# Editing an antibody Fv against an ABC transporter ATP-binding protein

The target was an ABC transporter ATP-binding protein from Gammaproteobacteria, and the sequence used may be a single domain of it. The binding site took in the N-terminal segment, nearby strands and a charged loop, and a helix with the acidic stretch that follows it.

Target sequence: MPSPFLEIIELADGTVALRRPDEEGKPLLTIEFSEEARDFLQGNYVEVAKAMISTGMQMAGQIMEEDPDLEFDEHRVLH

Starting design: VH: EVKLLESGPGLVQPSQTLSLTCTVSGFSEKYYVDSWVRQPPGKGLEWIAAITSKGSAYYNSALKSRLSINRDTSKSQVFLKMNSLQTEDTAIYFCTRFVTLRGYTYWGPGTMVTVSS VL: DIQMTQSPPSLSASLGDKVTITCQASQDLYFFFAWYQQKPGKAPRQLIRYIPNLLLGTPSRFSGSGSGRDFSFSISNVASEDIASYYCLQLQSGMTFGAGTKLEIK

Predicted structure:
Amino acid sequence: MPSPFLEIIELADGTVALRRPDEEGKPLLTIEFSEEARDFLQGNYVEVAKAMISTGMQMAGQIMEEDPDLEFDEHRVLH
Amino acid sequence: EVKLLESGPGLVQPSQTLSLTCTVSGFSEKYYVDSWVRQPPGKGLEWIAAITSKGSAYYNSALKSRLSINRDTSKSQVFLKMNSLQTEDTAIYFCTRFVTLRGYTYWGPGTMVTVSS
Amino acid sequence: DIQMTQSPPSLSASLGDKVTITCQASQDLYFFFAWYQQKPGKAPRQLIRYIPNLLLGTPSRFSGSGSGRDFSFSISNVASEDIASYYCLQLQSGMTFGAGTKLEIK
């Protein structure tokens, strides 16, 4: 079932992508494993890519929220 | 500050069509998903429909045949229509905006819709 | 569609208790999973962005954990302001809330 939010898909060449389902064009993120890495991981490389994307999204959200932007309008302060 | 505000008819009769409007202010992100979520009195939350910032509409499969979601970007408004209302559609209807890359959802205060003869 | 089975439907706690709420998904979830608090008469408030990431302003006595299909949400040192209903939400395929858990203080 498609999601209105984001999806993780495997492309035909084995690349795993994070994309918006209703937007054509470049994915937000792609993970490409070398042939050697895919052979090592066997059928698990998609699950590994999903975990990498999940961790990255959690970190990105936290970083963007923790930006120290506790600022005040300088014009309001000077009044 | 991001604010969402729902408006609707309050009281409607069975078989009529519900029209709801959500007005969004104070928002500057390009990519988001707007949703309608309802809550019957004393019950849980039920997602109804969503529309992306690109205009793609998504519907709860159990309700899809009765629903239409649209937007007017120039007025920062999101609309929900629901046909063939029944008393079971009585609920508080919430508008939400989800900012996908931040993982955060803004909620309006909700508007009560009562379906009664 | 992904189903979310939340339990228990209600629980009663004494002040200072630790309580735990669970959600089970019908499919593996990777990151689009959140927890919400709803106080009576109010809109839901998001507490956890994704597992286990607390939003800024969420008290540290709240926690989320889990992976795959099994997720839990805990409140340690329950306080009177925690009287609310709690919902899990998945956003990975459509949007599905758990049925909710009503927390009361006895």

All complexes described here were modeled, and the binding outcomes were predictions drawn from those models rather than measurements. Residues are numbered sequentially along each chain, not by an antibody scheme. Each variant was made from and compared with the parent sequence, meaning the best design up to that point.

## Heavy-chain Tyr31 to Asn

Changing heavy-chain Tyr31 to Asn in CDR-H1 left predicted binding about the same. The tyrosine had rested against target Arg20, and the smaller asparagine did too, which suggested that this contact did not need an aromatic ring. The edit was not kept.

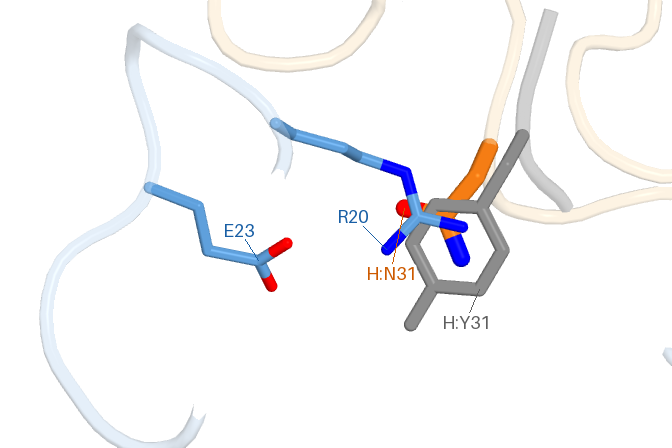
Heavy-chain Tyr31 to Asn near target Arg20 and Glu23, with the old side chain in gray, the new one in orange and target residues in blue. Throughout, dashed lines are the polar contacts of just the one model drawn; the text goes by what most predictions agree on, which may be fewer bonds.

## Light-chain Pro52 to Thr

The edit of light-chain Pro52 to Thr in CDR-L2 gave a better predicted binder. Proline had only grazed Gln58 on the target helix, whereas threonine formed a hydrogen bond to it. Proline has no hydrogen-bond donor, so a polar residue plausibly suited the glutamine better.

The surrounding interface also shifted. Light-chain Phe31 gained contact with target Met57, and light-chain Phe32 with target Phe5. Light-chain Arg49 lost its salt bridge to target Glu65, and light-chain Ile51 its backbone hydrogen bond to target Gln58. This variant became the parent sequence.

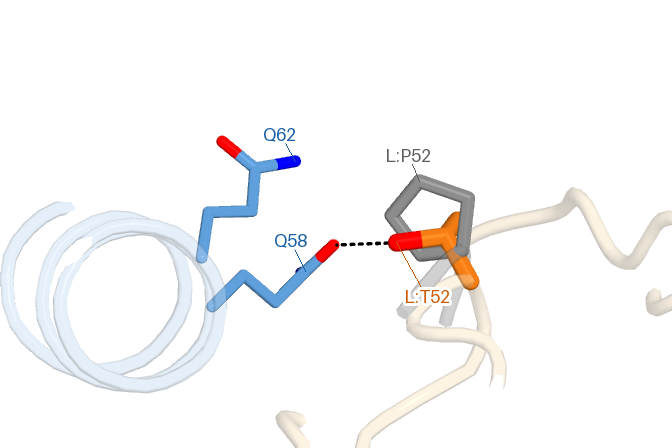
Light-chain Pro52 to Thr beside target Gln58 and Gln62, with the old binder superimposed on the new pose.

## Heavy-chain Tyr106 to Arg and light-chain Ser93 to Asp

A variant combining heavy-chain Tyr106 to Arg in CDR-H3 with light-chain Ser93 to Asp in CDR-L3 scored above the parent sequence. The tyrosine had made no consistent contact, while the arginine hydrogen-bonded to the backbone of target Pro68. The aspartate gave up serine's hydrogen bond to the backbone of target Met1 and only brushed target Pro2 and Ser3.

Elsewhere, heavy-chain Arg102 gained a salt bridge with target Glu66, although heavy-chain Glu29 came near the like-charged target Glu74. Extra positive charge may have suited this acidic stretch, but neither edit was tested alone. Both were carried forward.

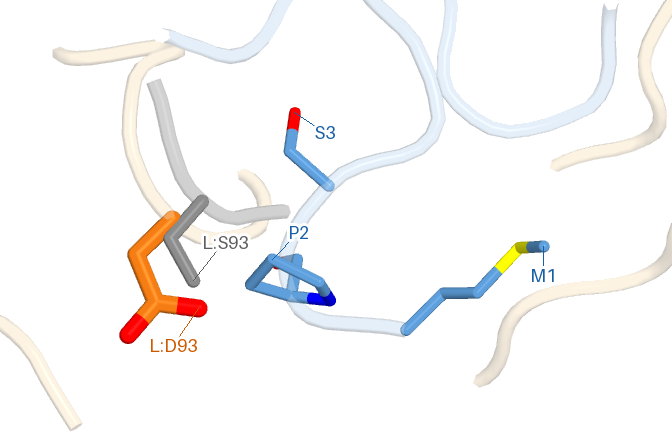
Light-chain Ser93 to Asp beside target Met1, Pro2 and Ser3.

## Light-chain Thr52 to Gln

With light-chain Thr52 changed to Gln, the variant scored level with the parent sequence. Glutamine preserved the hydrogen bond to target Gln58 and added some packing against it. The position appeared to accept either polar side chain, with no clear return on extra length, and threonine stayed.

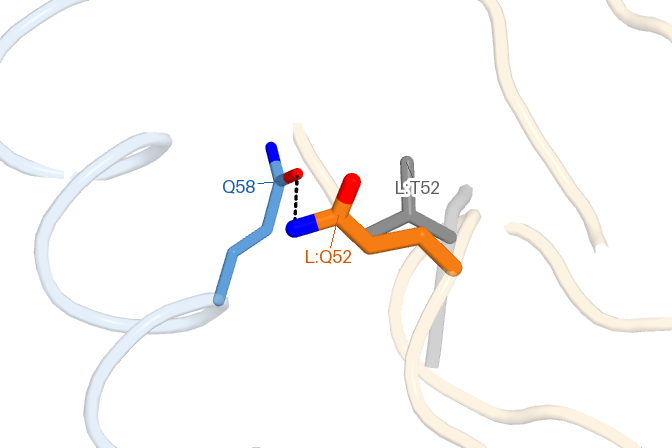
Light-chain Thr52 to Gln next to target Gln58.

## Heavy-chain Ser28 to Gly and light-chain Ile51 to Tyr

Together, heavy-chain Ser28 to Gly in CDR-H1 and light-chain Ile51 to Tyr in CDR-L2 were expected to reduce affinity. Heavy-chain position 28 had no lasting target contact with either residue. The tyrosine lay against target Gln58, which isoleucine had scarcely reached, but heavy-chain Arg102 and Tyr104 lost their packing against target Glu66.

The bulky ring may have shifted the fit, or glycine may have loosened its loop. The paired edits could not distinguish these possibilities, and both were dropped.

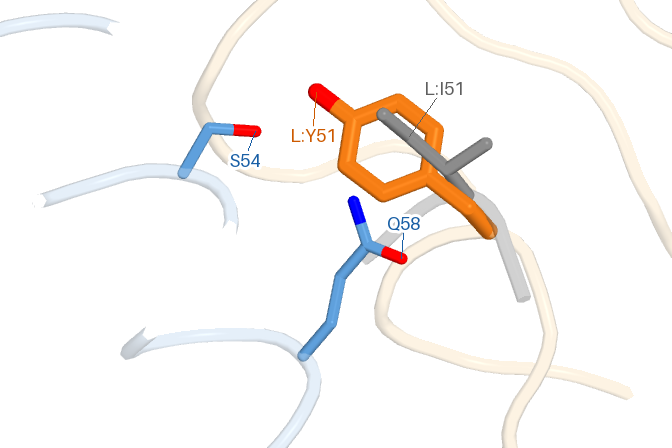
Light-chain Ile51 to Tyr near target Ser54 and Gln58.

## Light-chain Phe32 to Gln

Changing light-chain Phe32 to Gln in CDR-L1 was expected to enhance affinity. Phenylalanine had sat against target Phe5 and Leu6. Glutamine kept the Leu6 contact and hydrogen-bonded to that residue's backbone, which a phenyl ring cannot do. Even a hydrophobic segment has polar backbone groups, and satisfying one was a likely source of the gain.

Nearby, a backbone hydrogen bond to target Ser3 passed from light-chain Leu91 to light-chain Gly94. The edit entered the parent sequence.

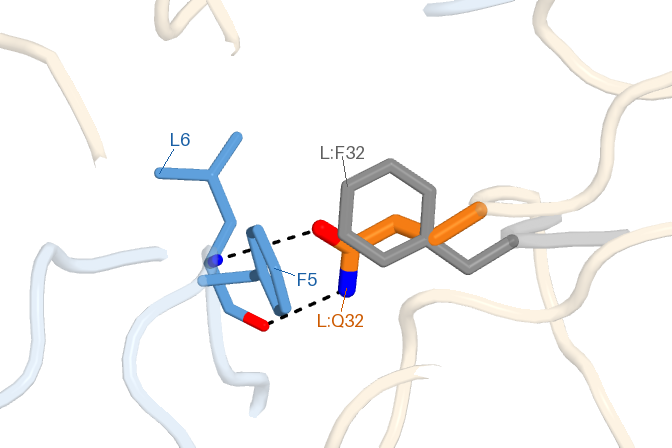
Light-chain Phe32 to Gln beside target Phe5 and Leu6.

## Heavy-chain Thr100 to Asp

The variant carrying heavy-chain Thr100 to Asp in CDR-H3 was a better predicted binder. Aspartate retained threonine's contact with target Leu6 and added a salt bridge to target Arg20. Its short side chain apparently supplied a complementary charge while still fitting beside the leucine.

Heavy-chain Tyr31 also gained a hydrogen bond to target Asp22, and light-chain Tyr50 a backbone hydrogen bond to target Gln58. Some packing was lost, including that of heavy-chain Leu101 against target Leu28. The aspartate was carried forward.

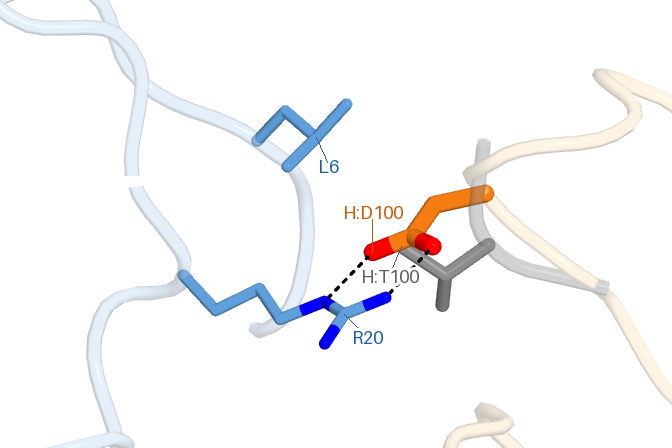
Heavy-chain Thr100 to Asp with target Leu6 and Arg20.

## Heavy-chain Lys54 to Arg and light-chain Leu55 to Ala

Pairing heavy-chain Lys54 to Arg in CDR-H2 with light-chain Leu55 to Ala in CDR-L2 made no clear difference to predicted affinity. Like lysine, arginine lay against target Asp22 and Glu23, and it added a hydrogen bond to the Asp22 backbone. The small alanine lost leucine's contact with target Glu66. A gain and a loss might have canceled, or both might have mattered little. Neither edit was kept.

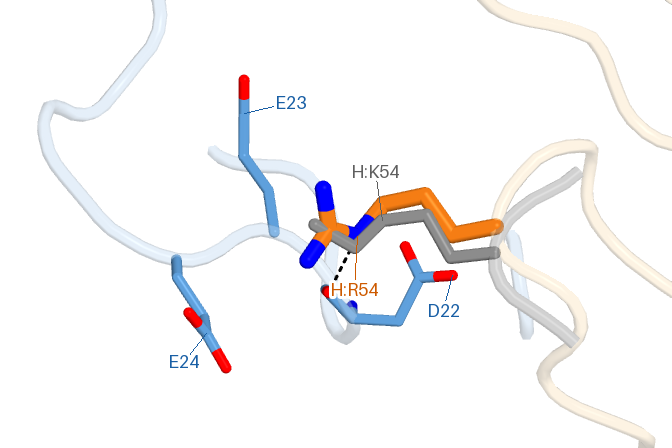
Heavy-chain Lys54 to Arg beside target Asp22, Glu23 and Glu24.

## Heavy-chain Asp100 to Val

Heavy-chain Asp100 to Val produced a poorer predicted binder. Valine still touched target Leu6 but could not form the salt bridge to target Arg20. The backbone hydrogen bonds from light-chain Tyr50 to target Gln58 and from light-chain Gly94 to target Ser3 also disappeared.

Threonine, valine and aspartate all contacted the leucine, so charge was the most likely reason for aspartate's advantage. It remained in the parent sequence.

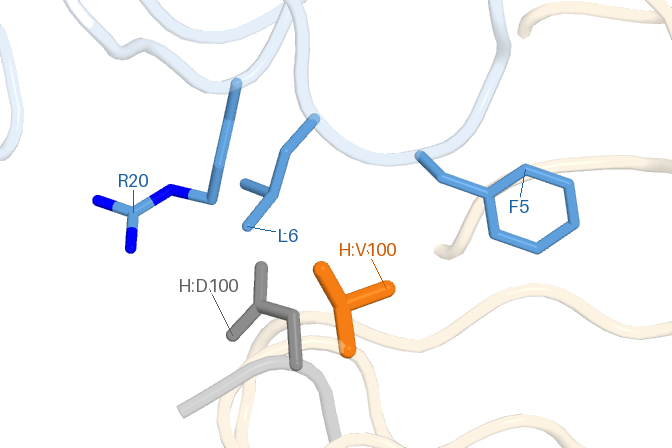
Heavy-chain Asp100 to Val near target Phe5, Leu6 and Arg20.

## Heavy-chain Tyr31 to Asn and Arg106 to Tyr

A variant with heavy-chain Tyr31 to Asn and heavy-chain Arg106 to Tyr scored about the same as the parent sequence. Asparagine held on to target Arg20 but lost tyrosine's contacts with target Asp22 and Glu23, including the hydrogen bond. Arg106 had by now only a glancing contact with target Asp69, and its replacement was similarly marginal at target Phe72. Neither parent side chain seemed essential, and the parent sequence was unchanged.

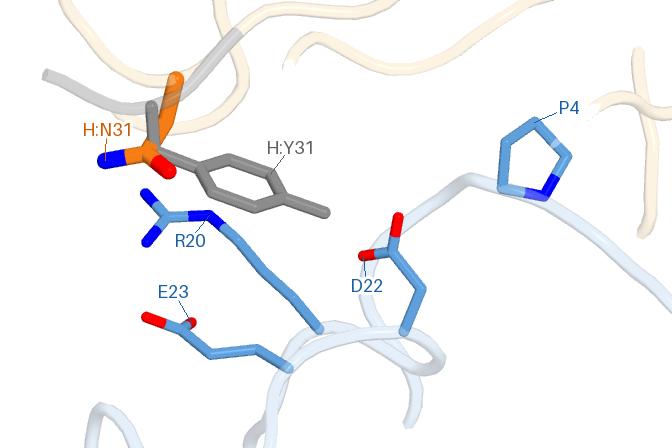
Heavy-chain Tyr31 to Asn with target Pro4, Arg20, Asp22 and Glu23.

## Heavy-chain Lys54 to Arg

On its own, heavy-chain Lys54 to Arg was expected to leave affinity essentially unchanged. Arginine again kept the contacts with target Asp22 and Glu23 and hydrogen-bonded to the Asp22 backbone. Either basic residue seemed adequate beside this acidic loop, and lysine stayed. The result also suggested that the earlier light-chain Leu55 to Ala edit had cost little.

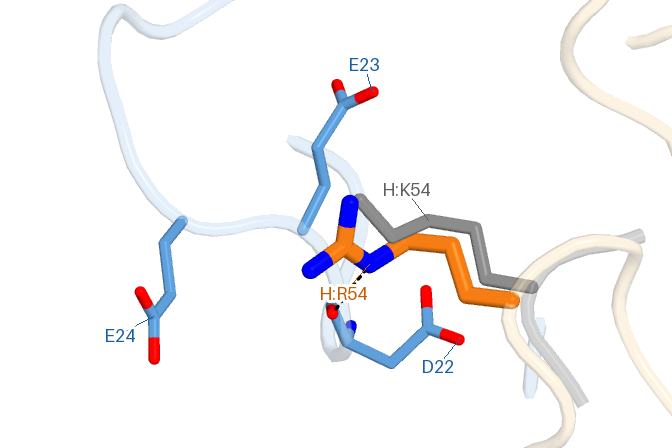
Heavy-chain Lys54 to Arg alongside target Asp22, Glu23 and Glu24.

## Light-chain Arg49 to Thr and Tyr50 to His

Editing light-chain Arg49 to Thr in the framework and light-chain Tyr50 to His in CDR-L2 yielded a comparable predicted binder. Threonine lost all of arginine's contacts, including a hydrogen bond to the backbone of target Gly61 and a salt bridge with target Glu66. Histidine covered less of the helix than tyrosine but kept the contact with target Met57 and the backbone hydrogen bond to target Gln58.

The contacts did not explain why these losses were tolerated. Neither edit was adopted.

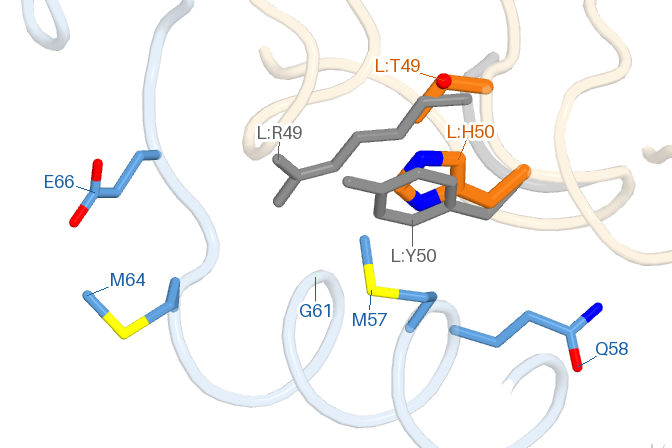
Light-chain Arg49 to Thr and Tyr50 to His near target Met57, Gln58, Gly61, Met64 and Glu66.

## Heavy-chain Tyr58 to Ile

The edit of heavy-chain Tyr58 to Ile in CDR-H2 scored below the parent sequence. Tyrosine had stretched along target Pro2, Ser3 and Pro4, whereas isoleucine touched target Met1 and Pro4. Heavy-chain Lys54 also lost contact with target Glu23. Aromatic rings often stack well against proline, and the branched isoleucine probably could not replace that flat surface. Tyrosine was retained.

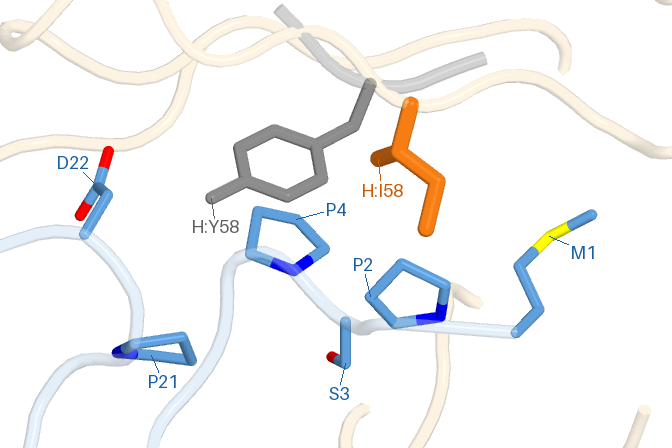
Heavy-chain Tyr58 to Ile with target Met1 through Pro4, Pro21 and Asp22.

## Light-chain Leu56 to Gln

Predicted binding held steady when light-chain Leu56 in CDR-L2 was changed to Gln. Packing against target Glu66 gave way to a backbone hydrogen bond with the same residue, and heavy-chain Arg102 gained a hydrogen bond to the backbone of target Glu65. This part of the interface seemed to tolerate either a polar or a nonpolar side chain. The edit was not carried forward.

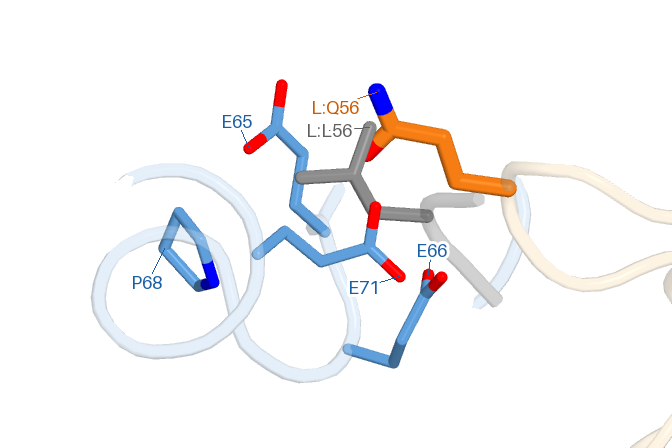
Light-chain Leu56 to Gln near target Glu65, Glu66, Pro68 and Glu71.

## Light-chain Leu91 to Met

Light-chain Leu91 to Met in CDR-L3 scored on a par with the parent sequence. Both side chains nestled against target Phe5. They are hydrophobic and similar in size, so methionine's flexibility apparently offered nothing extra, and leucine stayed.

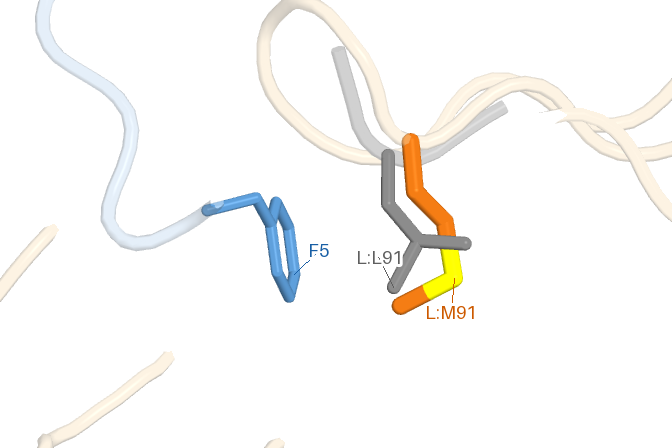
Light-chain Leu91 to Met beside target Phe5.

## Light-chain Gln32 to Tyr and Leu55 to Arg

The combination of light-chain Gln32 to Tyr and light-chain Leu55 to Arg was expected neither to enhance nor to reduce affinity appreciably. Tyrosine leaned on target Phe5 and Leu6 but lacked glutamine's hydrogen bond to the Leu6 backbone. Arginine replaced leucine's packing against target Glu66 with a salt bridge. That charge pair may have offset the lost hydrogen bond, or tyrosine may simply have been tolerated. Neither edit was kept.

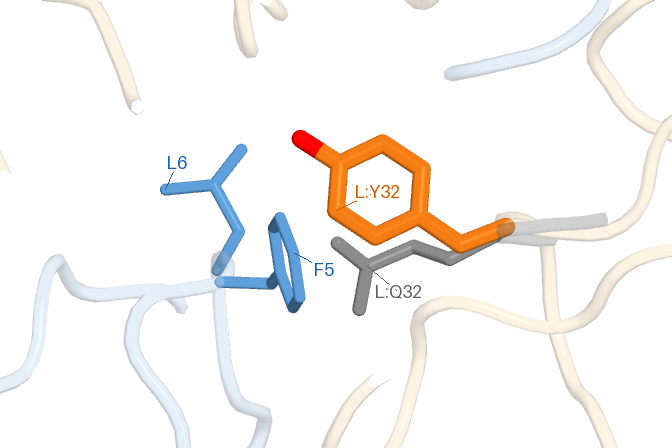
Light-chain Gln32 to Tyr next to target Phe5 and Leu6.

## Heavy-chain Arg106 to Tyr and light-chain Gln32 to Phe

The variant with heavy-chain Arg106 to Tyr and light-chain Gln32 to Phe was a poorer predicted binder. Heavy-chain position 106 only skimmed the target around Asp69 with either residue. Phenylalanine kept contact with target Leu6 but lost the hydrogen bond to its backbone.

The light-chain edit was the likelier cause, since glutamine had scored above phenylalanine as a single edit and Arg106 to Tyr had been tolerated in another pairing. Both edits were discarded.

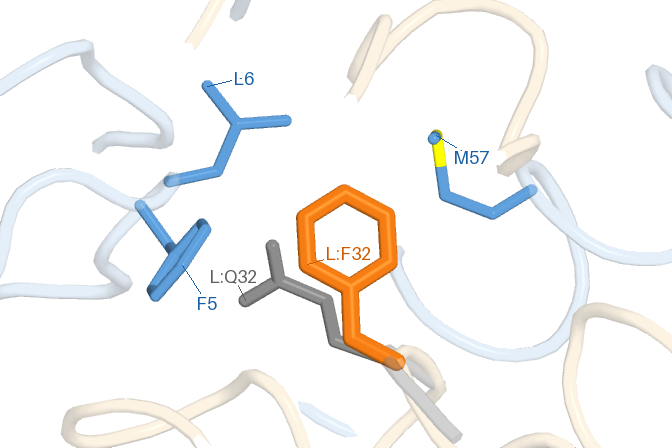
Light-chain Gln32 to Phe with target Phe5, Leu6 and Met57.

## The final design

The best design overall was the variant that introduced heavy-chain Thr100 to Asp. It also carried heavy-chain Tyr106 to Arg and the light-chain edits Phe32 to Gln, Pro52 to Thr and Ser93 to Asp. It was a far better predicted binder than the starting design, and its interface was modeled with confidence.

Final sequence: VH: EVKLLESGPGLVQPSQTLSLTCTVSGFSEKYYVDSWVRQPPGKGLEWIAAITSKGSAYYNSALKSRLSINRDTSKSQVFLKMNSLQTEDTAIYFCTRFVDLRGYTRWGPGTMVTVSS VL: DIQMTQSPPSLSASLGDKVTITCQASQDLYFQFAWYQQKPGKAPRQLIRYITNLLLGTPSRFSGSGSGRDFSFSISNVASEDIASYYCLQLQDGMTFGAGTKLEIK

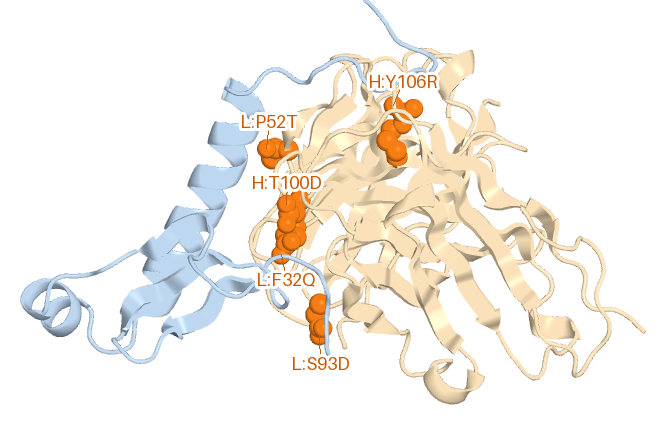
The whole final complex, with the target in pale blue, the binder in pale orange and the side chains that differ from the start as orange spheres.

## What the predictions favored

At the target's N-terminal segment, the predictions favored an aromatic ring at heavy-chain position 58, lying along target Pro2 to Pro4. They also favored glutamine at light-chain position 32, where it could reach the backbone of target Leu6. Target Phe5 sat among hydrophobic residues: heavy-chain Val33 and Phe98, and light-chain Leu91 and Met95. Of these, only Leu91 was varied, and methionine served about equally well.

At the charged loop, the clearest preference was for aspartate at heavy-chain position 100, paired with target Arg20. The unedited heavy-chain Thr52 and Ser56 hydrogen-bonded to target Asp22, and either lysine or arginine suited heavy-chain position 54.

The target helix was covered by light-chain Tyr30, Phe31, Tyr50 and Asn53. Threonine was favored over proline at light-chain position 52, and glutamine matched it, although that position was no longer among the main contacts in the final model. Heavy-chain Arg106 and light-chain Asp93 were supported only as a pair. Light-chain positions 49, 55 and 56, near target Glu66, appeared permissive, so an added salt bridge or hydrogen bond did not always mean better predicted binding.

The predictions argued against threonine or valine at heavy-chain position 100, isoleucine at heavy-chain position 58, phenylalanine at light-chain position 32, and the combination of heavy-chain Gly28 with light-chain Tyr51.